# Designing a minibinder against a Leptospira DMP19 domain

The surface this binder covers has a hydrophobic helical stretch rich in phenylalanine, a flexible-looking region near the N-terminus, and a polar patch of mixed charge. It belongs to the DNA mimic protein DMP19 C-terminal domain-containing protein from Leptospira adleri, and the binder is an 80-residue helical miniprotein. All structures and binding outcomes here come from a prediction model, with nothing measured in an assay.

Target sequence: MNFDSDFIGGYMIKTISGYFRRIVYKLFDFSDFTKEKNRQVSFIIDDSFIDNVENGSFEIIEPLWWAINVYEGEEEYIEDLKGFSNEQKFLFAIHRYSAEVNNGGHDQFFFNSSGIVAEDALEGFRKIGLDENYNILKESMDRLGGKPFKDRDKRTIQLEESKALFDDLDDLFYKTDLEEKLRDFIIMNRNQFYFIGTFDAPSY

Starting binder: GELARLQEEFLEKLVRFLVESAAEERIDVDEALHLRRQGMALGFTQADFREIIDIAFALVENPGEGARAYEEFRERLRAR

The two are predicted to dock like this:
Amino acid sequence: MNFDSDFIGGYMIKTISGYFRRIVYKLFDFSDFTKEKNRQVSFIIDDSFIDNVENGSFEIIEPLWWAINVYEGEEEYIEDLKGFSNEQKFLFAIHRYSAEVNNGGHDQFFFNSSGIVAEDALEGFRKIGLDENYNILKESMDRLGGKPFKDRDKRTIQLEESKALFDDLDDLFYKTDLEEKLRDFIIMNRNQFYFIGTFDAPSY
Amino acid sequence: GELARLQEEFLEKLVRFLVESAAEERIDVDEALHLRRQGMALGFTQADFREIIDIAFALVENPGEGARAYEEFRERLRAR
């Protein structure tokens, strides 16, 4: 481990609040969890699955949610995506983006590891014809100063230096409704969403 | 061996994540849970995670002490 200015130098020495400490300890508390094992989950995305109204756009790309590593940088992200269609990639990226914005706005999206999907989500909105969502995301990227870095550390610096605020774009996003167009796109391109595979998924 | 190398790479990755999170007092919960799963798969115990968290917090609050604690943990890890 290198403790030079590149590791610590971007952050001030500070006292960490007791509240934050408790959050972190709780996230890494797994007292009964040594008995848990990953379970194998099989995904079969076929015409029957796609046509079932109980399955939303998320369920149709759920295999990508477990398969695509957004936490280990650009090379891993691109490599993992090679097993999937561009159409699957667009839906996956849009769902990652939407989840972050719904939880903590565009500021959270760019701060978190899921921000690596930004350009794929933007192209997805364009391809699907979700023009308002395209404009919202594009404007957020313009405020950031351009294309968000895929490298999370660099993107965090980009976010901080931009001084960008996104509250108005967040409010616009919350008024949009993606699901109908996402499902229509899946139905029109169903041969690009077929999947069969098994993954080790966390037990709950 | 290969396990020891993976454990040391993971240790560095986890400490970087925790230091950044602590410095900003912002944490990506999904990434934290992802890292927890990775560490457990590599044989890190709950006591290990607690000590690593304390090391990361020390690196932010008292870098000299944090760095010493990190190196002591890394040496113990190699000895396993």

Each step makes one substitution in the baseline, meaning the best design so far, and is compared with it.

## The first helix

E20R ranks higher than the starting design. The binder's Glu20 forms a salt bridge with target Arg152 but sits near the like charge of Asp153. Arginine reverses this, pairing with Asp153 and lying near Arg152, while still packing on target Tyr11. Since one repulsion replaces another, the gain may come from better geometry or from new hydrogen bonds elsewhere, such as binder Asp28 to target Ser113. E20R joins the baseline.

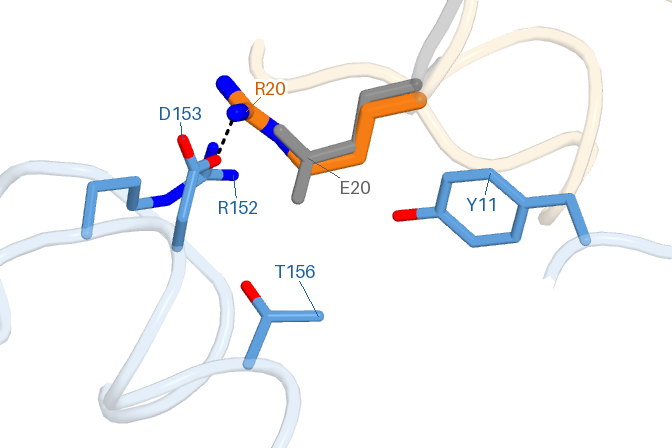
E20R with target Tyr11, Arg152, Asp153 and Thr156; in the close-ups, the old side chain is gray, the new one orange and the target's residues blue. In every panel, a dashed line is a polar contact in that particular model; the description keeps to bonds found in a majority of the models.

K13N is strongly disfavored by the calculation. Lys13 packs on target Glu72 and forms a salt bridge with it, whereas the shorter, neutral asparagine finds no lasting partner. The pose shifts, and binder Arg20 loses its bridge to Asp153. The lysine probably helps hold the binder in position, and it stays.

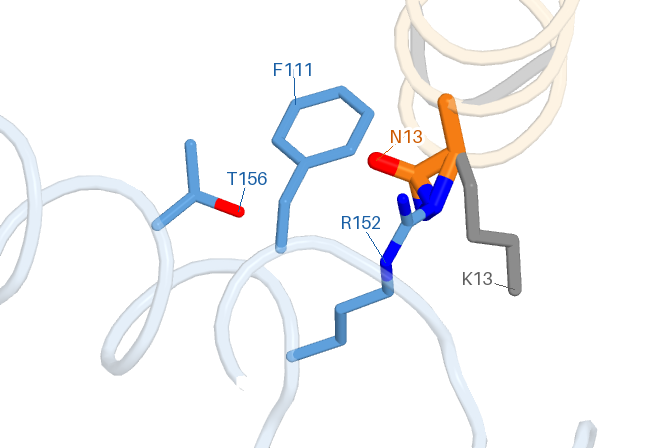
K13N with target Phe111, Arg152 and Thr156, the old binder overlaid on the new pose.

## The second and third helices

Q46E leaves computed binding about level. In the third helix, Gln46 hydrogen-bonds to target Asp29 and the backbone of Phe30. Glutamate trades the Asp29 bond for a like-charge approach, but keeps the Phe30 bond and adds one to the Ser31 backbone. These effects may cancel, and glutamine is retained.

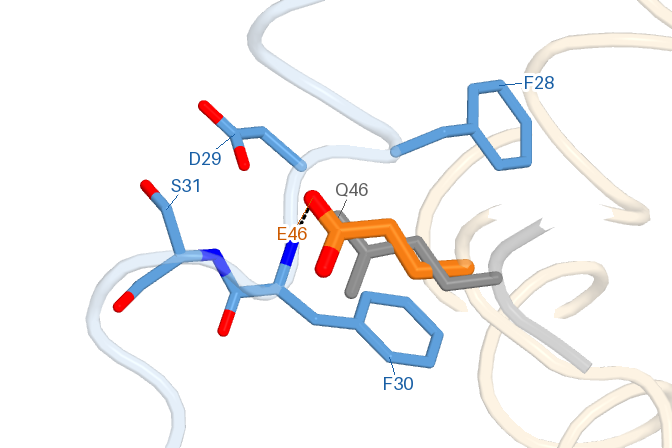
Q46E with target Phe28, Asp29, Phe30 and Ser31.

D30E also ranks about the same and is set aside. Either acid packs on target Tyr71 from the second helix, and the longer glutamate also reaches a salt bridge with target Arg96. An added ion pair can be worth little, perhaps because both charges are already well solvated by water.

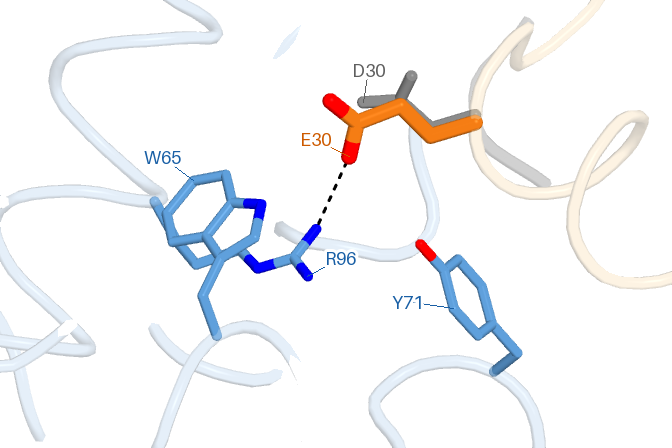
D30E with target Trp65, Tyr71 and Arg96.

## The end of the first helix

E24R is predicted to stabilize the complex. The binder's Glu24 packs on target Tyr11 and Phe111, close to the negative charge of Glu160. Arginine gives up Tyr11, keeps Phe111, packs on Thr156 and forms a salt bridge with Glu160. Turning repulsion into attraction is the likely benefit, and the baseline now carries E20R and E24R.

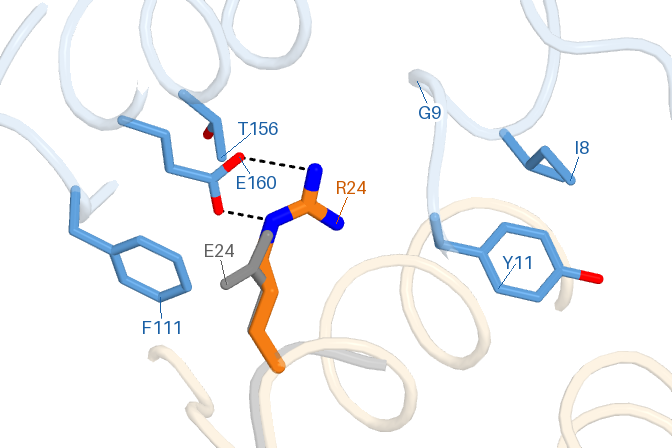
E24R with target Ile8, Gly9, Tyr11, Phe111, Thr156 and Glu160.

## Polar contacts along the third helix

Q46E, tried on this newer baseline, again makes no clear difference by the score. Glutamate keeps the hydrogen bond to the target's Phe30 backbone, but lacks the Ser31 bond that glutamine makes here and brings its charge near Asp29. The position seems tolerant of this exchange, and Gln46 remains.

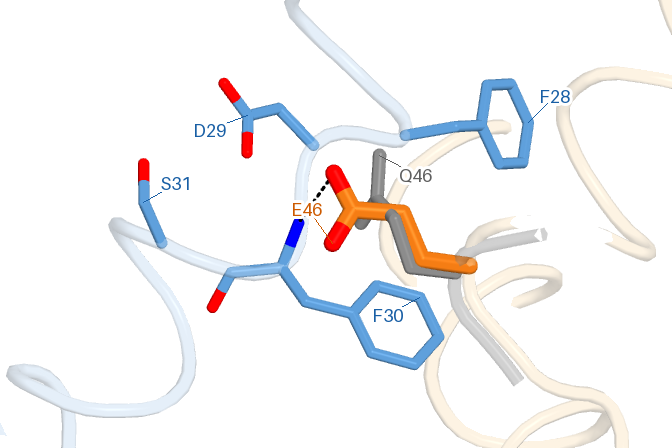
Q46E on the E20R and E24R baseline, with target Phe28, Asp29, Phe30 and Ser31.

With E61Q, computed binding hardly moves. Glutamine preserves the packing on target Thr15 and Ile16 and the hydrogen bond to the Ile16 backbone, while the salt bridge to Arg21 becomes a hydrogen bond. Shape and hydrogen bonding appear to matter more here than charge. The baseline keeps Glu61.

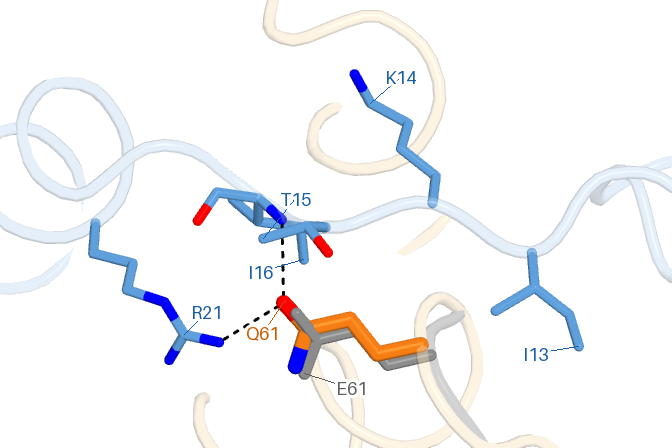
E61Q with target Ile13, Lys14, Thr15, Ile16 and Arg21.

## The start of the second helix

E31L is superior by the score. The binder's Glu31 packs on target Tyr71, hydrogen-bonds to Ser113 and pairs with Arg152. Leucine gives up the polar bonds and packs on both Tyr71 and Arg152. That arginine now pairs with binder Asp28 and no longer crowds binder Arg20. The gain plausibly comes from nonpolar packing together with this better arrangement of charges. E31L is carried forward.

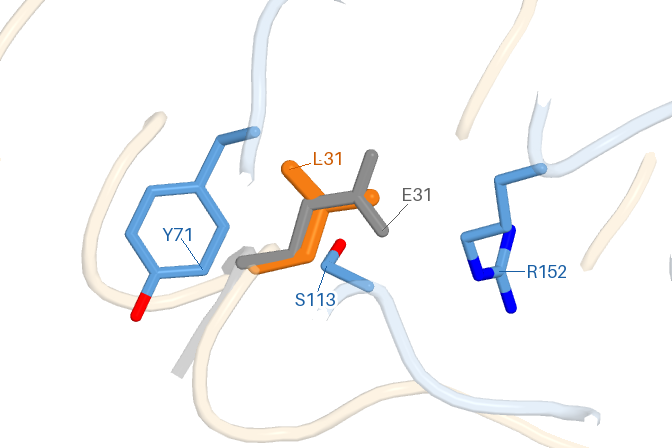
E31L with target Tyr71, Ser113 and Arg152.

## Around the rim

V19K is neither favored nor disfavored by the calculation. In the first helix, Val19 packs on target Phe7 and Ile8, while lysine settles against nothing. The backbone hydrogen bond from binder Ala23 to target Lys14 also disappears. The contacts do not explain why these losses cost so little. Valine stays.

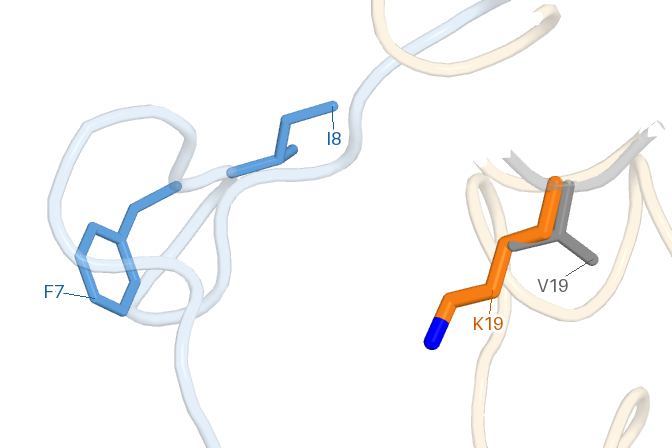
V19K with target Phe7 and Ile8.

R37L ties with the baseline and is not adopted. From the second helix, Arg37 only grazes target Glu36, Pro202 and Tyr204, and leucine makes no persistent contact. There seems to be little to lose at this edge.

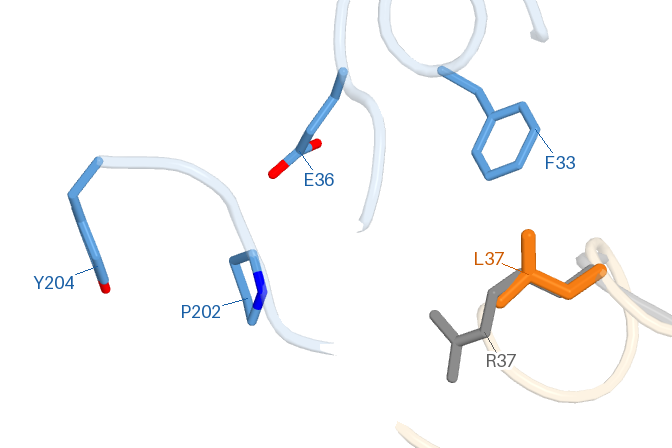
R37L with target Phe33, Glu36, Pro202 and Tyr204.

E25M has no clear effect on predicted stability. In the loop after the first helix, Glu25 pairs with target Lys14 and hydrogen-bonds to Ser17. Methionine keeps only the packing on Ile16, Ser17 and Phe20, and the binder's backbone bonds to Lys14 are lost too. A nonpolar side chain may compensate by being cheaper to bury, but Glu25 is kept.

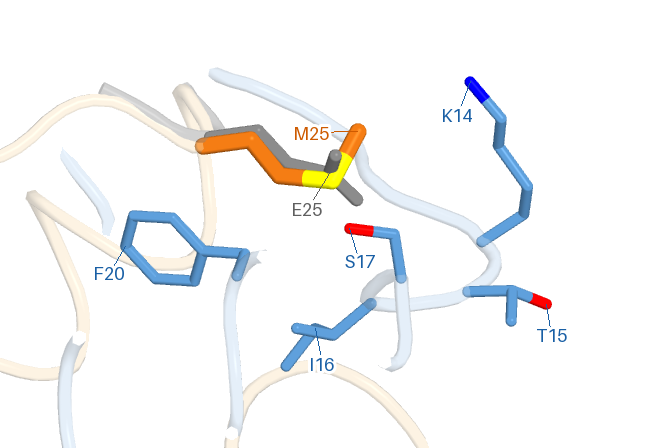
E25M with target Lys14, Thr15, Ile16, Ser17 and Phe20.

E71A scores much like the baseline, which stands. The binder's Glu71, in the fourth helix, just brushes target Met1, and alanine has no stable contact. This side chain probably contributes little to the interface.

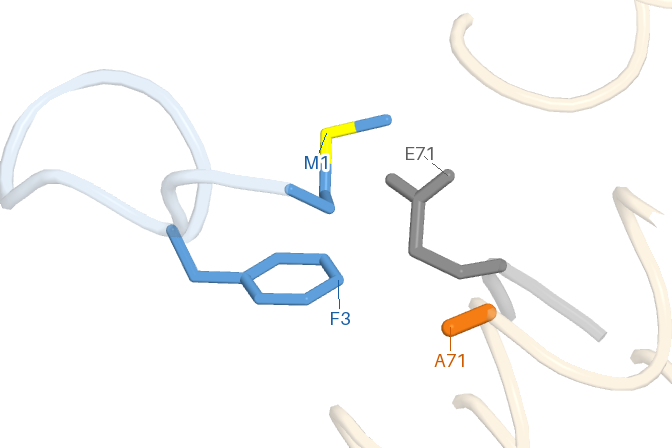
E71A with target Met1 and Phe3.

## Nonpolar side chains at the interface

With L31V, computed binding goes down sharply. Valine still packs on target Tyr71 but no longer reaches Arg152, and the bridge between Arg152 and binder Asp28 disappears. Both glutamate and leucine engage that arginine, which suggests that position 31 needs reach and that hydrophobicity alone is insufficient. Leu31 stays.

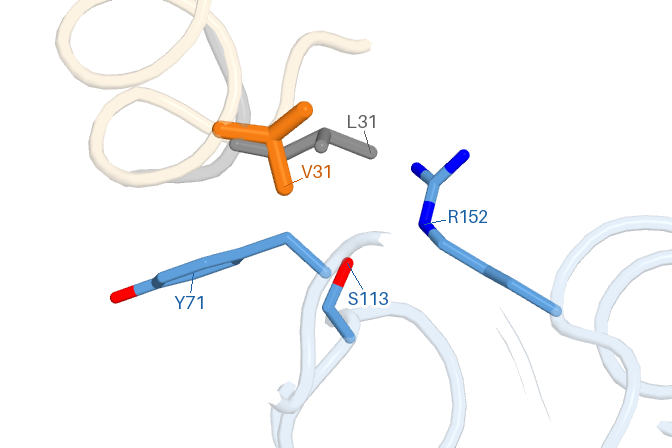
L31V with target Tyr71, Ser113 and Arg152.

V60W ranks alongside the baseline without replacing it. At the end of the third helix, tryptophan packs on target Lys14 and Ile16 just as valine does, but the backbone hydrogen bond to Lys14 is lost. The large ring appears to be accommodated without finding any new partner.

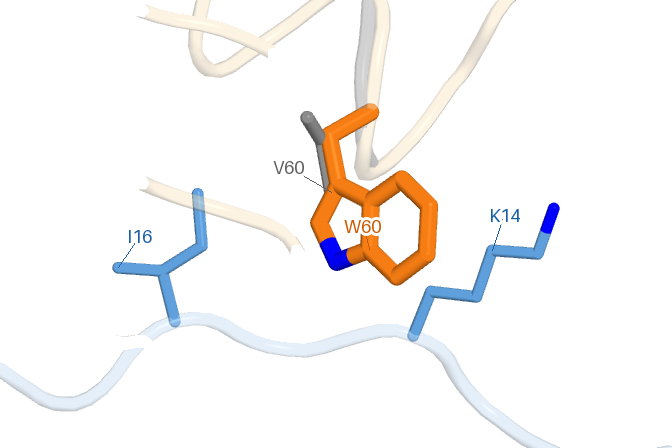
V60W with target Lys14 and Ile16.

V19L leaves computed binding essentially unchanged. Leucine keeps target Phe7 and exchanges Ile8 for Phe3 and Asp6, while binder Arg20 gains a salt bridge with Asp6. Together with the lysine result, this suggests an adaptable N-terminal region that asks little of position 19. Val19 is retained.

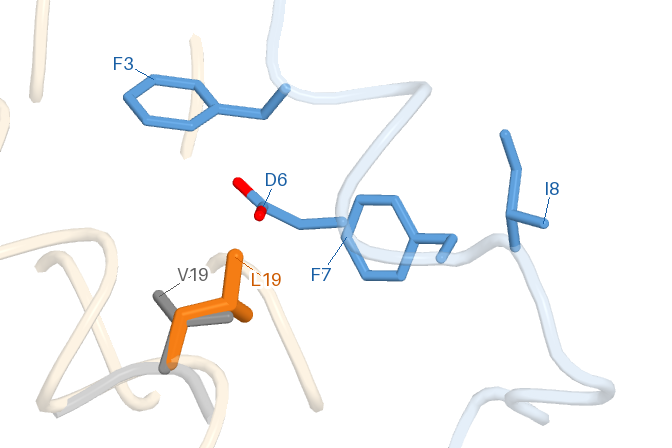
V19L with target Phe3, Asp6, Phe7 and Ile8.

## The loop between the first two helices

D28Y is predicted to destabilize the complex severely. The binder's Asp28 packs on target Asn112, hydrogen-bonds to the side chain and backbone of Ser113, and pairs with Arg152. Tyrosine holds none of these contacts, and binder Leu31 loses its packing on Arg152 as well. A bulky, neutral ring is evidently a poor substitute for a compact carboxylate in this polar site, so Asp28 stays.

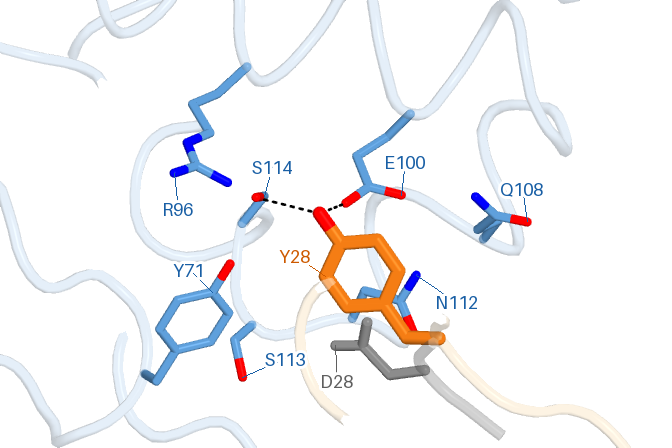
D28Y with target Tyr71, Arg96, Glu100, Gln108, Asn112, Ser113 and Ser114.

## What this target wants from a binder

The best design carries E20R, E24R and E31L. It ranks far higher than the start, and its interface is predicted with confidence.

Final binder: GELARLQEEFLEKLVRFLVRSAARERIDVDLALHLRRQGMALGFTQADFREIIDIAFALVENPGEGARAYEEFRERLRAR

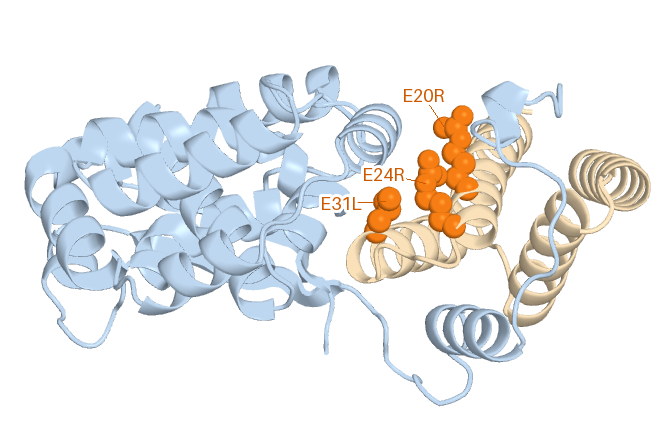
The whole final complex, with the target pale blue, the binder pale orange and the side chains that differ from the start as orange spheres.

The predictions favor a close match to the target's charged patch. That means arginine at binder position 20 for target Asp153, arginine at 24 for Glu160, and lysine at 13 for Glu72. Around target Ser113, Arg152 and Tyr71, they favor a small acid at binder position 28 and a nonpolar side chain with leucine's reach at 31.

The modelled hydrophobic contact rests on binder Leu14, Leu18, Ile27, Ala32, Phe49, Ile53 and Phe57, which cover the target's helical stretch from Phe20 to Phe28. These positions were never varied, so the case for keeping them nonpolar comes from the structure alone.

Binder positions 19, 25, 30, 37, 46, 60, 61 and 71 tolerate the substitutions tried, with no clear predicted gain. The calculations argue most strongly against replacing Lys13 with a short neutral residue, shortening Leu31, or putting a large aromatic ring in place of Asp28.